# An antibody Fv against a universal stress protein

The surface this antibody covers is a patch of helices and adjoining loops on a universal stress protein from Gammaproteobacteria. It mixes charged side chains, exposed backbone and a few nonpolar groups. Every structure and binding outcome here is a computed prediction, and nothing has been measured in an assay.

Target sequence: MSYQHILVAVDLSDASHKLIEKAIAQAKPTNSQLSIVFVDEEHIVKDSQEEKRFTQKLQSLAESCDYPITETLIVMGDLHMKVAGLVENKEFDLVVFGHHHNLISRMFSSAPKLVNNVNADLLVVYLDD

Starting Fv: VH: QVQLQESGPGLVKPSETLSLTCTVSGFSKEYAYNHWVRQAPGKGLEWLGVIADDGETNYNTPFTSRLTISVDTSKNQFSLKLSSVTAADTAVYYCARHDWYGGEHWGQGTLVTVSS VL: EIVLTQSPDFQSVTPKEKVTITCRASQSVGALLHWYQQKPDQSPKLLIKHANKLQSGIPSRFSGSGSGTDFTLTINSLEAEDAATYYCQQTYSDSRTFGQGTKLEIK

In silico complex, binder last:
Amino acid sequence: MSYQHILVAVDLSDASHKLIEKAIAQAKPTNSQLSIVFVDEEHIVKDSQEEKRFTQKLQSLAESCDYPITETLIVMGDLHMKVAGLVENKEFDLVVFGHHHNLISRMFSSAPKLVNNVNADLLVVYLDD
Amino acid sequence: QVQLQESGPGLVKPSETLSLTCTVSGFSKEYAYNHWVRQAPGKGLEWLGVIADDGETNYNTPFTSRLTISVDTSKNQFSLKLSSVTAADTAVYYCARHDWYGGEHWGQGTLVTVSS
Amino acid sequence: EIVLTQSPDFQSVTPKEKVTITCRASQSVGALLHWYQQKPDQSPKLLIKHANKLQSGIPSRFSGSGSGTDFTLTINSLEAEDAATYYCQQTYSDSRTFGQGTKLEIK
């Protein structure tokens, strides 16, 4: 299994590290590019101060990873629409996301739309500890 | 502002178990990876292993049969046990912590001598 | 096991000169190669992460390059405070390894 550019969708909870570790395991053998996105479906980013805070947190996460991160992204809105747009515009060929989180649940409930609209493989990581 | 301090006996007899504790202070509630590294006198650095705050470990291959690393997040500590030591295990032992959001921090190191 | 071989083992250098230290891996490590500085009686300090990412607080005279098996640490204008031993480290493998070290002295 060989990917060129992998996208990891995180919610910045403690479980995000497990998602990232799984994505790194996929990226290492072929030296794939790896990018991280936070999808704000719940609109918790309300103003410019919160946007700066989440941007800094995501950048710090990227700097601390045991793998080089090509890009960090924050997007707002419908998860499957935003992921589909990112995949097409930035040519991601794998999307990694977790199972038991709100983000994860919505991706599962939108799976038919995601499969039909996203030209990339999907890796679902089970996060129940 | 995170600070690490190694503690434990400085002298261990051959065939016994070397035991060290690293105490983390100055606040980090962030998820982290906790490492042990050693340096024999006049020699280079040798990575021993890592324990994540959730308890997952990876050990350097030559040490898998002798090494145990553990973490107690309630005490802000992680520890090292190396069994069946010989004079070759005489070294300065460093603890290090890689904070998921805050960077890399090292202790000052502690010399452990294995001698009869 | 991934073996990292540094060159040279030792170098005595005049201040303001450019210094180049190399690290060769026994197999590809991608960009997962890092550089540490260790001064006498001190713990190691991370200088460069992922081959070329200069860490916060590290002087800009330090730089790194390379990927795969061949990596370089460069100090563009050596200062007296740069006298130290330098180590490369790979994190591609779950069993991380350091190079043997390169000792720099000033004079």
């Amino acid at each position: 299994m060989s990917y060129q550019h992998i996208l990891v969708a995180v919610d910045l909870s403690d479980a995000s590290h497990k998602l990232i570790e799984k994505a790194i395991a996929q990226a290492k053998p072929t030296n794939s590019q790896l990018s991280i996105v936070f999808v704000d479906e719940e609109h918790i980013v309300k103003d410019s101060q919160e946007e700066k805070r989440f941007t800094q947190k995501l950048q710090s996460l990227a700097e601390s990873c045991d793998y080089p991160i090509t890009e960090t992204l924050i997007v707002m809105g419908d998860l499957h629409m935003k992921v589909a747009g990112l995949v097409e515009n930035k040519e991601f060929d794998l999307v990694v996301f977790g199972h038991h989180h709100n983000l994860i649940s919505r991706m599962f409930s939108s799976a038919p739309k995601l499969v039909n609209n996203v030209n990339a493989d999907l890796l679902v990581v089970y996060l129940d500890d | 502002q995170v600070q690490l301090q190694e503690s434990g006996p400085g002298l261990v007899k051959p065939s016994e178990t070397l035991s060290l504790t690293c105490t983390v202070s100055g606040f980090s509630k962030e998820y982290a990876y906790n490492h042990w590294v050693r340096q024999a006198p006049g020699k280079g650095l040798e990575w021993l292993g890592v324990i994540a705050d959730d308890g997952e470990t990876n050990y350097n291959t030559p040490f898998t049969s002798r090494l145990t690393i553990s973490v107690d997040t309630s005490k802000n500590q992680f520890s090292l046990k190396l069994s069946s030591v010989t004079a070759a295990d005489t070294a300065v032992y460093y603890c290090a912590r890689h904070d998921w959001y805050g960077g890399e921090h090292w202790g000052q190191g502690t010399l452990v001598t294995v001698s009869s | 096991e991934i073996v990292l071989t540094q060159s040279p083992d030792f170098q005595s250098v005049t201040p303001k000169e450019k210094v180049t230290i190399t690290c060769r891996a026994s197999q590809s490590v991608g960009a997962l190669l890092h550089w540490y500085q260790q001064k006498p009686d001190q713990s190691p300090k991370l200088l460069i992460k992922h081959a070329n990412k200069l860490q916060s607080g590290i002087p800009s005279r330090f730089s790194g390059s390379g990927s795969g098996t061949d990596f370089t640490l460069t100090i563009n204008s050596l200062e007296a405070e740069d006298a130290a031993t330098y180590y490369c480290q790979q994190t591609y493998s779950d069993s991380r390894t350091f190079g043997q070290g390169t000792k720099l002295e000033i004079k």

Binder residues carry HC or LC for the heavy or light chain, and residues without a prefix belong to the target. Numbering is sequential along each chain. Each variant is made from, and compared with, the incumbent, meaning the best design so far.

## The loops around target Lys28, His17 and Ser64

What happens with LC Thr91→Lys, at a CDR-L3 position whose backbone hydrogen-bonds to target Lys28?

Predicted binding is greatly reduced, and the starting design stays. No reliable pose emerges, so the cause can only be inferred. A long, positive side chain near target Lys28 may bring repulsion or crowding, even with the acidic Asp66 nearby.

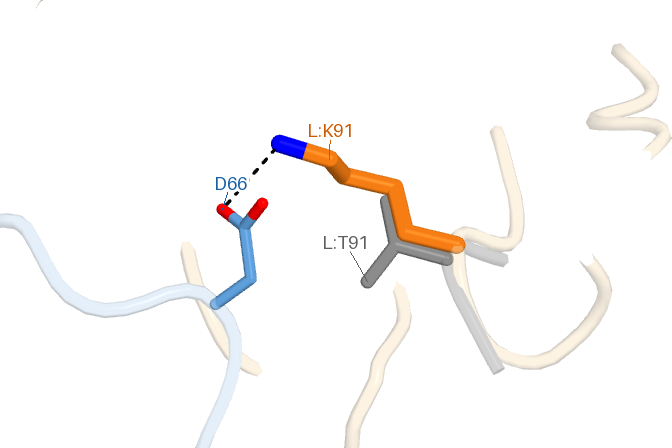
LC Thr91→Lys beside target Asp66, with the old side chain gray, the new one orange and the target blue. Throughout, dashed lines are the polar contacts of just the one model drawn; the text follows the consensus of the predictions, so the two can differ.

HC Tyr31 hydrogen-bonds to and rests against target His17, while HC Tyr101 lies on Lys57, Ser60 and Leu61. How does HC Tyr31→Lys with HC Tyr101→Phe fare?

This variant is predicted to bind worse and is dropped. Its placement is uncertain. Lysine removes a ring from beside His17, whereas phenylalanine keeps its ring, making the first substitution the likelier cause, though neither is tested alone.

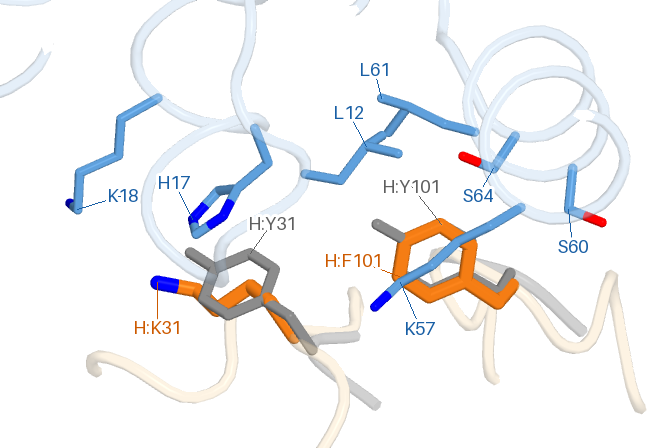
HC Tyr31→Lys and HC Tyr101→Phe with target His17, Lys57, Ser60 and Leu61.

What follows from HC Asp54→Gln with HC His98→Leu? The aspartate only grazes target His17, while the histidine sits against Ser64 and hydrogen-bonds to its backbone.

Predicted affinity decreases sharply, and no dependable complex is modelled. A leucine side chain cannot form the histidine's hydrogen bond and may leave a target backbone group unsatisfied. A contribution from the glutamine cannot be excluded.

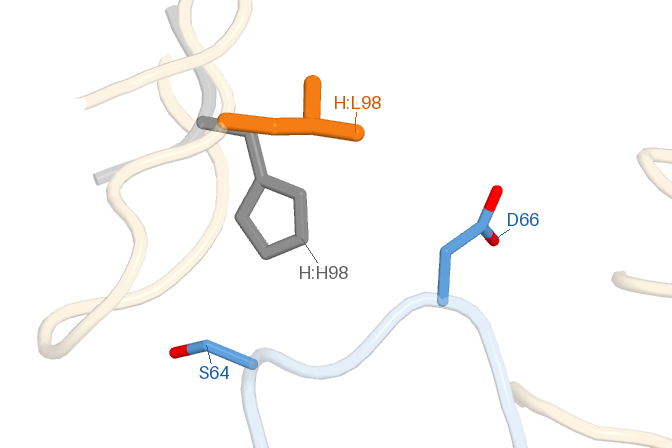
HC His98→Leu with target Ser64 and Asp66.

LC Tyr92 leans on target Lys28 and also hydrogen-bonds to it through the binder's backbone. What does LC Tyr92→Ala do?

The predicted effect is strongly negative, with no trustworthy pose. Alanine retains the backbone group, so this single substitution points to the side chain. An aromatic ring probably gives the lysine's long aliphatic stem a surface that a methyl group cannot supply.

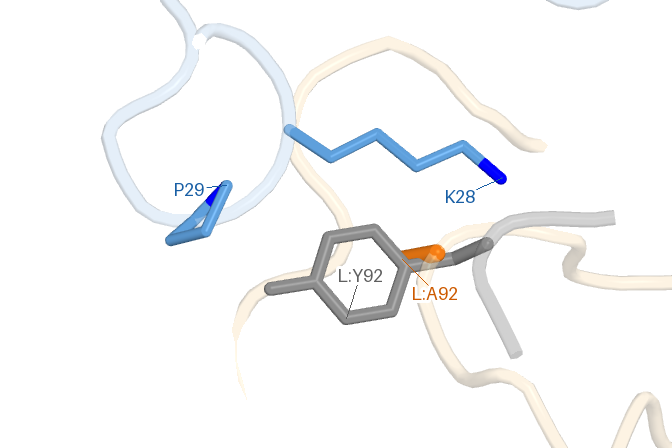
LC Tyr92→Ala with target Lys28 and Pro29.

## The heavy-chain loops and their margins

HC Tyr101 covers target Lys57, Ser60 and Leu61, while HC Gly103 makes no lasting contact. What comes of HC Tyr101→Gln with HC Gly103→Asn?

The variant is far inferior by the score and cannot be placed with confidence. Glutamine gives up a flat packing surface, and replacing glycine may restrict the shape of CDR-H3. Either could account for the loss.

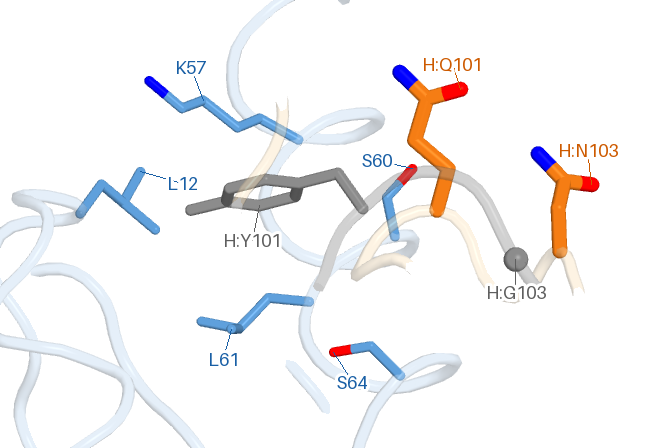
HC Tyr101→Gln and HC Gly103→Asn with target Lys57, Ser60, Leu61 and Ser64.

HC Glu30 in CDR-H1 has no persistent contact with the target. How does shortening it, with HC Glu30→Asp, affect the design?

Predicted binding is improved, and this variant becomes the incumbent. The aspartate keeps the negative charge and likewise has no steady partner, so the contacts do not explain the gain.

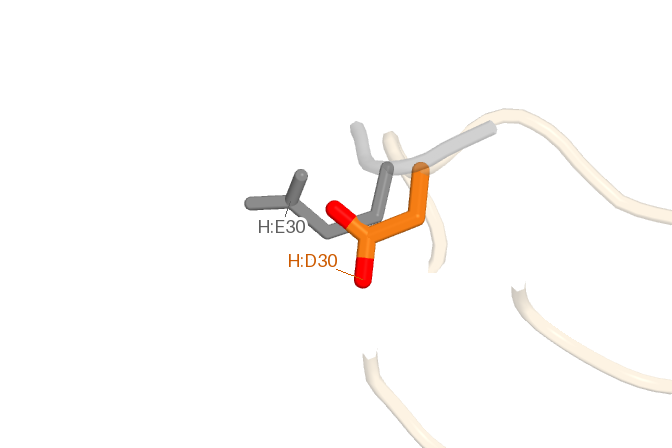
HC Glu30→Asp, with no target residue close enough to be drawn.

What about HC Asp54→Glu with HC Tyr101→Phe? In the incumbent, the aspartate brushes target His17 and the tyrosine rests on Lys57 and Leu61.

The pair is predicted to bind much worse, leaving no reliable structure to inspect. Both variants that lengthen HC Asp54 fare badly, which suggests that CDR-H2 prefers the short residue, but each also carries a second substitution.

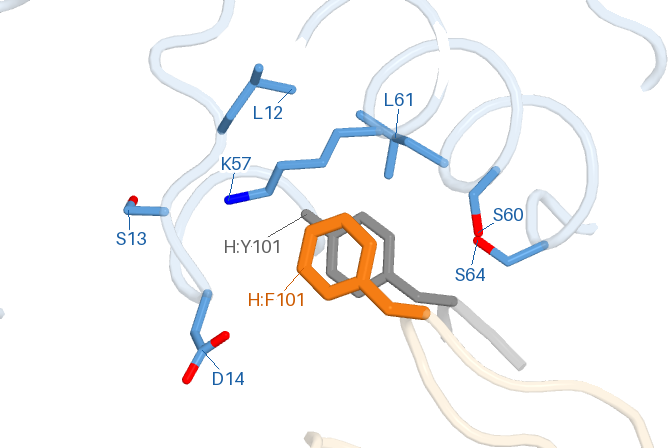
HC Tyr101→Phe with target Leu12, Ser13, Lys57 and Leu61.

## CDR-L1 and the neighboring loops

LC Gly30 lies just within reach of target Asn31. What is the effect of LC Gly30→Ser?

Predicted affinity decreases, so glycine stays. The serine only skims Asn31 and Pro68, but contacts shift elsewhere. LC Leu32 leaves Lys28, and the framework residue LC Lys49 loses hydrogen bonds to the backbone of Ser64 and Cys65. HC Asp30 approaches the like-charged Asp14. These costs seem to outweigh the new contacts of HC Tyr101 with Leu12 and the Ser13 backbone.

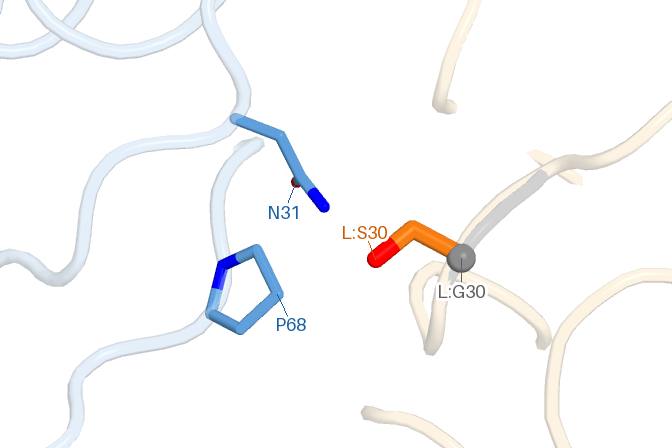
LC Gly30→Ser with target Asn31 and Pro68, the old binder laid onto the new pose.

HC Trp100 packs against target His17, Ile20 and Leu61, and its backbone bonds to Ser64. LC Tyr92 holds Lys28. How does HC Trp100→Tyr with LC Tyr92→Leu turn out?

Predicted binding is greatly reduced, and the pose is unresolved. Losing the ring at LC 92 echoes the alanine result, although a tyrosine at HC 100 might also put its hydroxyl in an unsuitable spot.

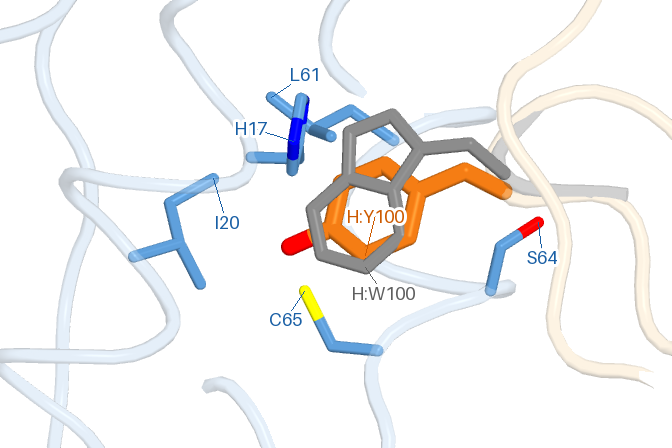
HC Trp100→Tyr with target His17, Ile20, Leu61 and Ser64.

LC Leu32 nestles among target Lys28, Tyr67 and Pro68. What does LC Leu32→Ser bring?

The predicted effect is large and negative. No convincing complex is available, but a small polar serine probably cannot fill the space that leucine occupies between the lysine stem and the two rings.

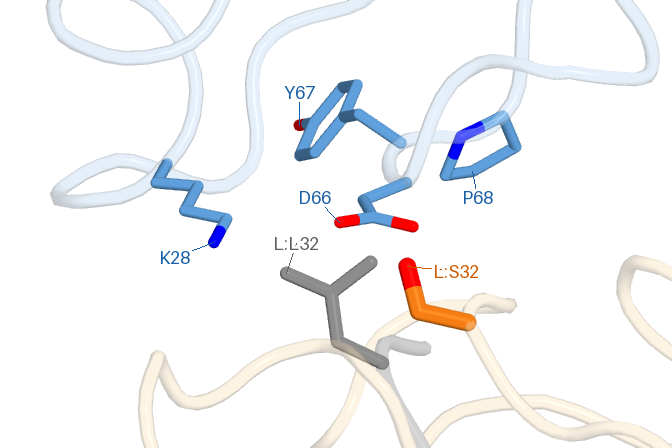
LC Leu32→Ser with target Lys28, Asp66, Tyr67 and Pro68.

## The helix bearing target Glu21 and Lys28

HC Ala52 in CDR-H2 has no stable target contact, and LC Tyr92 meets Lys28 through packing and a backbone hydrogen bond. What results from HC Ala52→Lys with LC Tyr92→Phe?

Predicted affinity increases greatly, and both substitutions enter the incumbent. The lysine forms a salt bridge with target Glu21, the close approach of the like-charged HC Glu56 to Glu21 disappears, and HC Trp100 gains packing on Glu21. Phenylalanine preserves both contacts with Lys28. Better charge pairing is the likely explanation, though no variant isolates it.

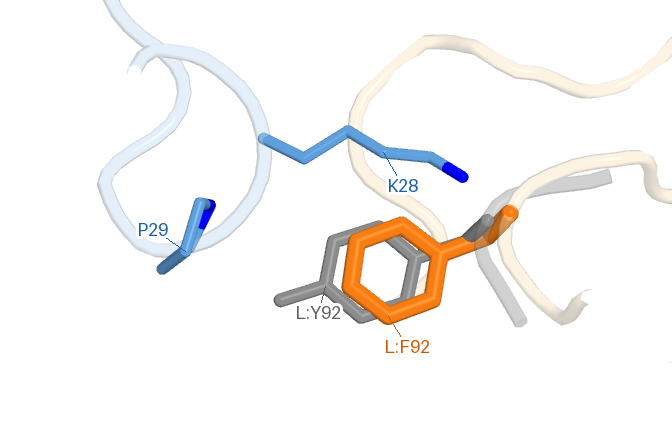
LC Tyr92→Phe with target Lys28 and Pro29.

LC Leu32 touches target Lys28, Tyr67 and Pro68, and LC Phe92 also lies against Lys28. How do LC Leu32→Gln and LC Phe92→Met perform together?

By the score, the variant is far inferior, and it is discarded. Glutamine retains Lys28 and Tyr67 and bonds to the Asp66 backbone, but loses Pro68. Methionine keeps both Lys28 contacts, and the LC Thr91 backbone regains a bond to that lysine. The added hydrogen bonds apparently cannot replace the fit of leucine and an aromatic ring, though the two effects cannot be separated.

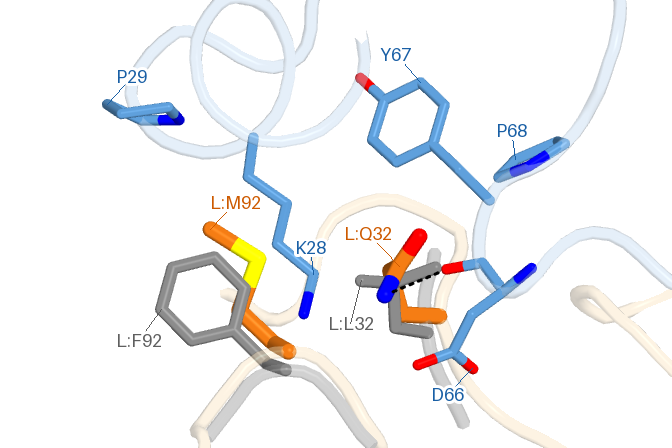
LC Leu32→Gln and LC Phe92→Met with target Lys28, Asp66, Tyr67 and Pro68.

## CDR-H3 against target Leu61

HC Trp100 now spans target His17, Ile20, Glu21 and Leu61. What happens with HC Trp100→Leu?

This variant is predicted to bind better and takes over as the incumbent. Leucine keeps His17 and Leu61, gives up Ile20 and Glu21, and reaches Asp14, while its backbone bonds to Ser64. HC Tyr31 gains packing and a backbone hydrogen bond with Asp14. The smaller side chain may let the heavy chain settle closer, enough to offset HC Asp30 also nearing that acidic residue.

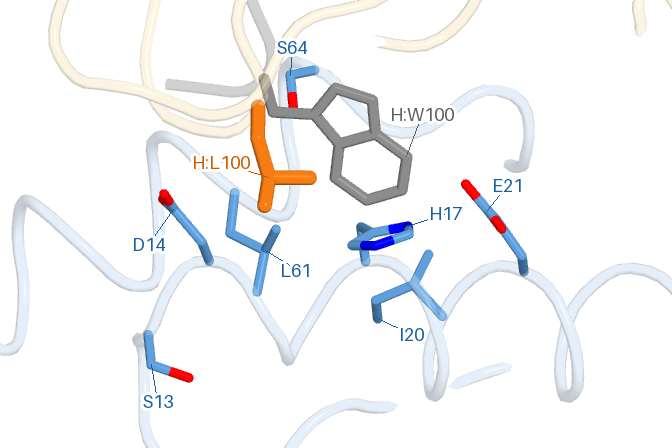
HC Trp100→Leu with target Asp14, His17, Ile20, Glu21, Leu61 and Ser64.

HC Tyr101 now rests on target Leu12, Ser13, Lys57 and Leu61, with hydrogen bonds to Ser16 and the backbone of Leu12 and Ser13. LC Phe92 still holds Lys28. What follows from HC Tyr101→Phe with LC Phe92→Tyr?

Predicted binding is essentially unchanged, and the incumbent stays. HC Phe101 keeps the packing without the hydrogen bonds, and LC Tyr92 keeps the Lys28 contacts. Unless the two effects cancel, the ring seems to matter more than the hydroxyl at both positions.

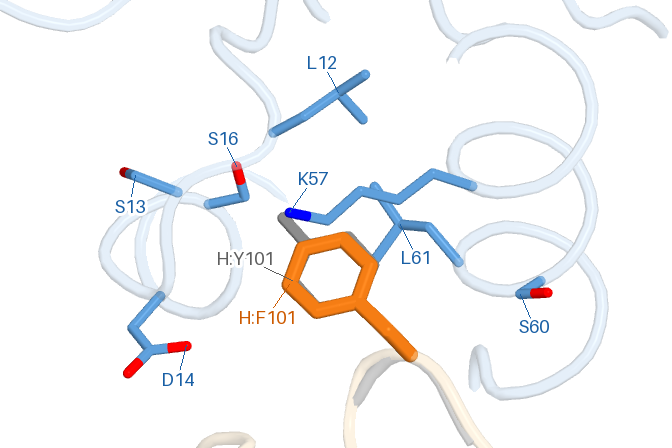
HC Tyr101→Phe with target Leu12, Ser13, Ser16, Lys57 and Leu61.

## The whole interface

The best design carries HC Glu30→Asp, HC Ala52→Lys, HC Trp100→Leu and LC Tyr92→Phe. It is predicted to bind far better than the start, with a confidently modelled interface.

Final Fv: VH: QVQLQESGPGLVKPSETLSLTCTVSGFSKDYAYNHWVRQAPGKGLEWLGVIKDDGETNYNTPFTSRLTISVDTSKNQFSLKLSSVTAADTAVYYCARHDLYGGEHWGQGTLVTVSS VL: EIVLTQSPDFQSVTPKEKVTITCRASQSVGALLHWYQQKPDQSPKLLIKHANKLQSGIPSRFSGSGSGTDFTLTINSLEAEDAATYYCQQTFSDSRTFGQGTKLEIK

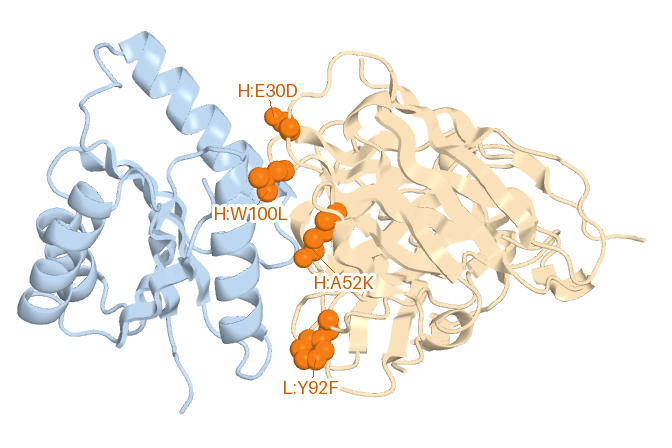
The final complex, with the target pale blue, the binder pale orange and the side chains that differ from the start as orange spheres.

On the heavy chain, the predictions favor a positive side chain at HC 52 facing target Glu21, alongside the hydrogen bond from HC Tyr33. They favor leucine over tryptophan at HC 100, an aromatic ring at HC 101 against Leu61, and keeping HC Tyr31 beside Asp14 and His17. Aspartate is preferred to glutamate at HC 30 for no evident reason.

On the light chain, they favor leucine at LC 32 and phenylalanine or tyrosine at LC 92 around target Lys28. The best model also retains hydrogen bonds from LC Lys49 and LC His50 to the target backbone, and a salt bridge from LC Arg96 to Asp66, although no variant tests these positions.

The predictions argue against lysine at LC 91, serine at LC 30, and small side chains at LC 32 or LC 92. On the weaker evidence of paired substitutions, they also discourage lengthening HC Asp54 or replacing HC His98 or HC Gly103.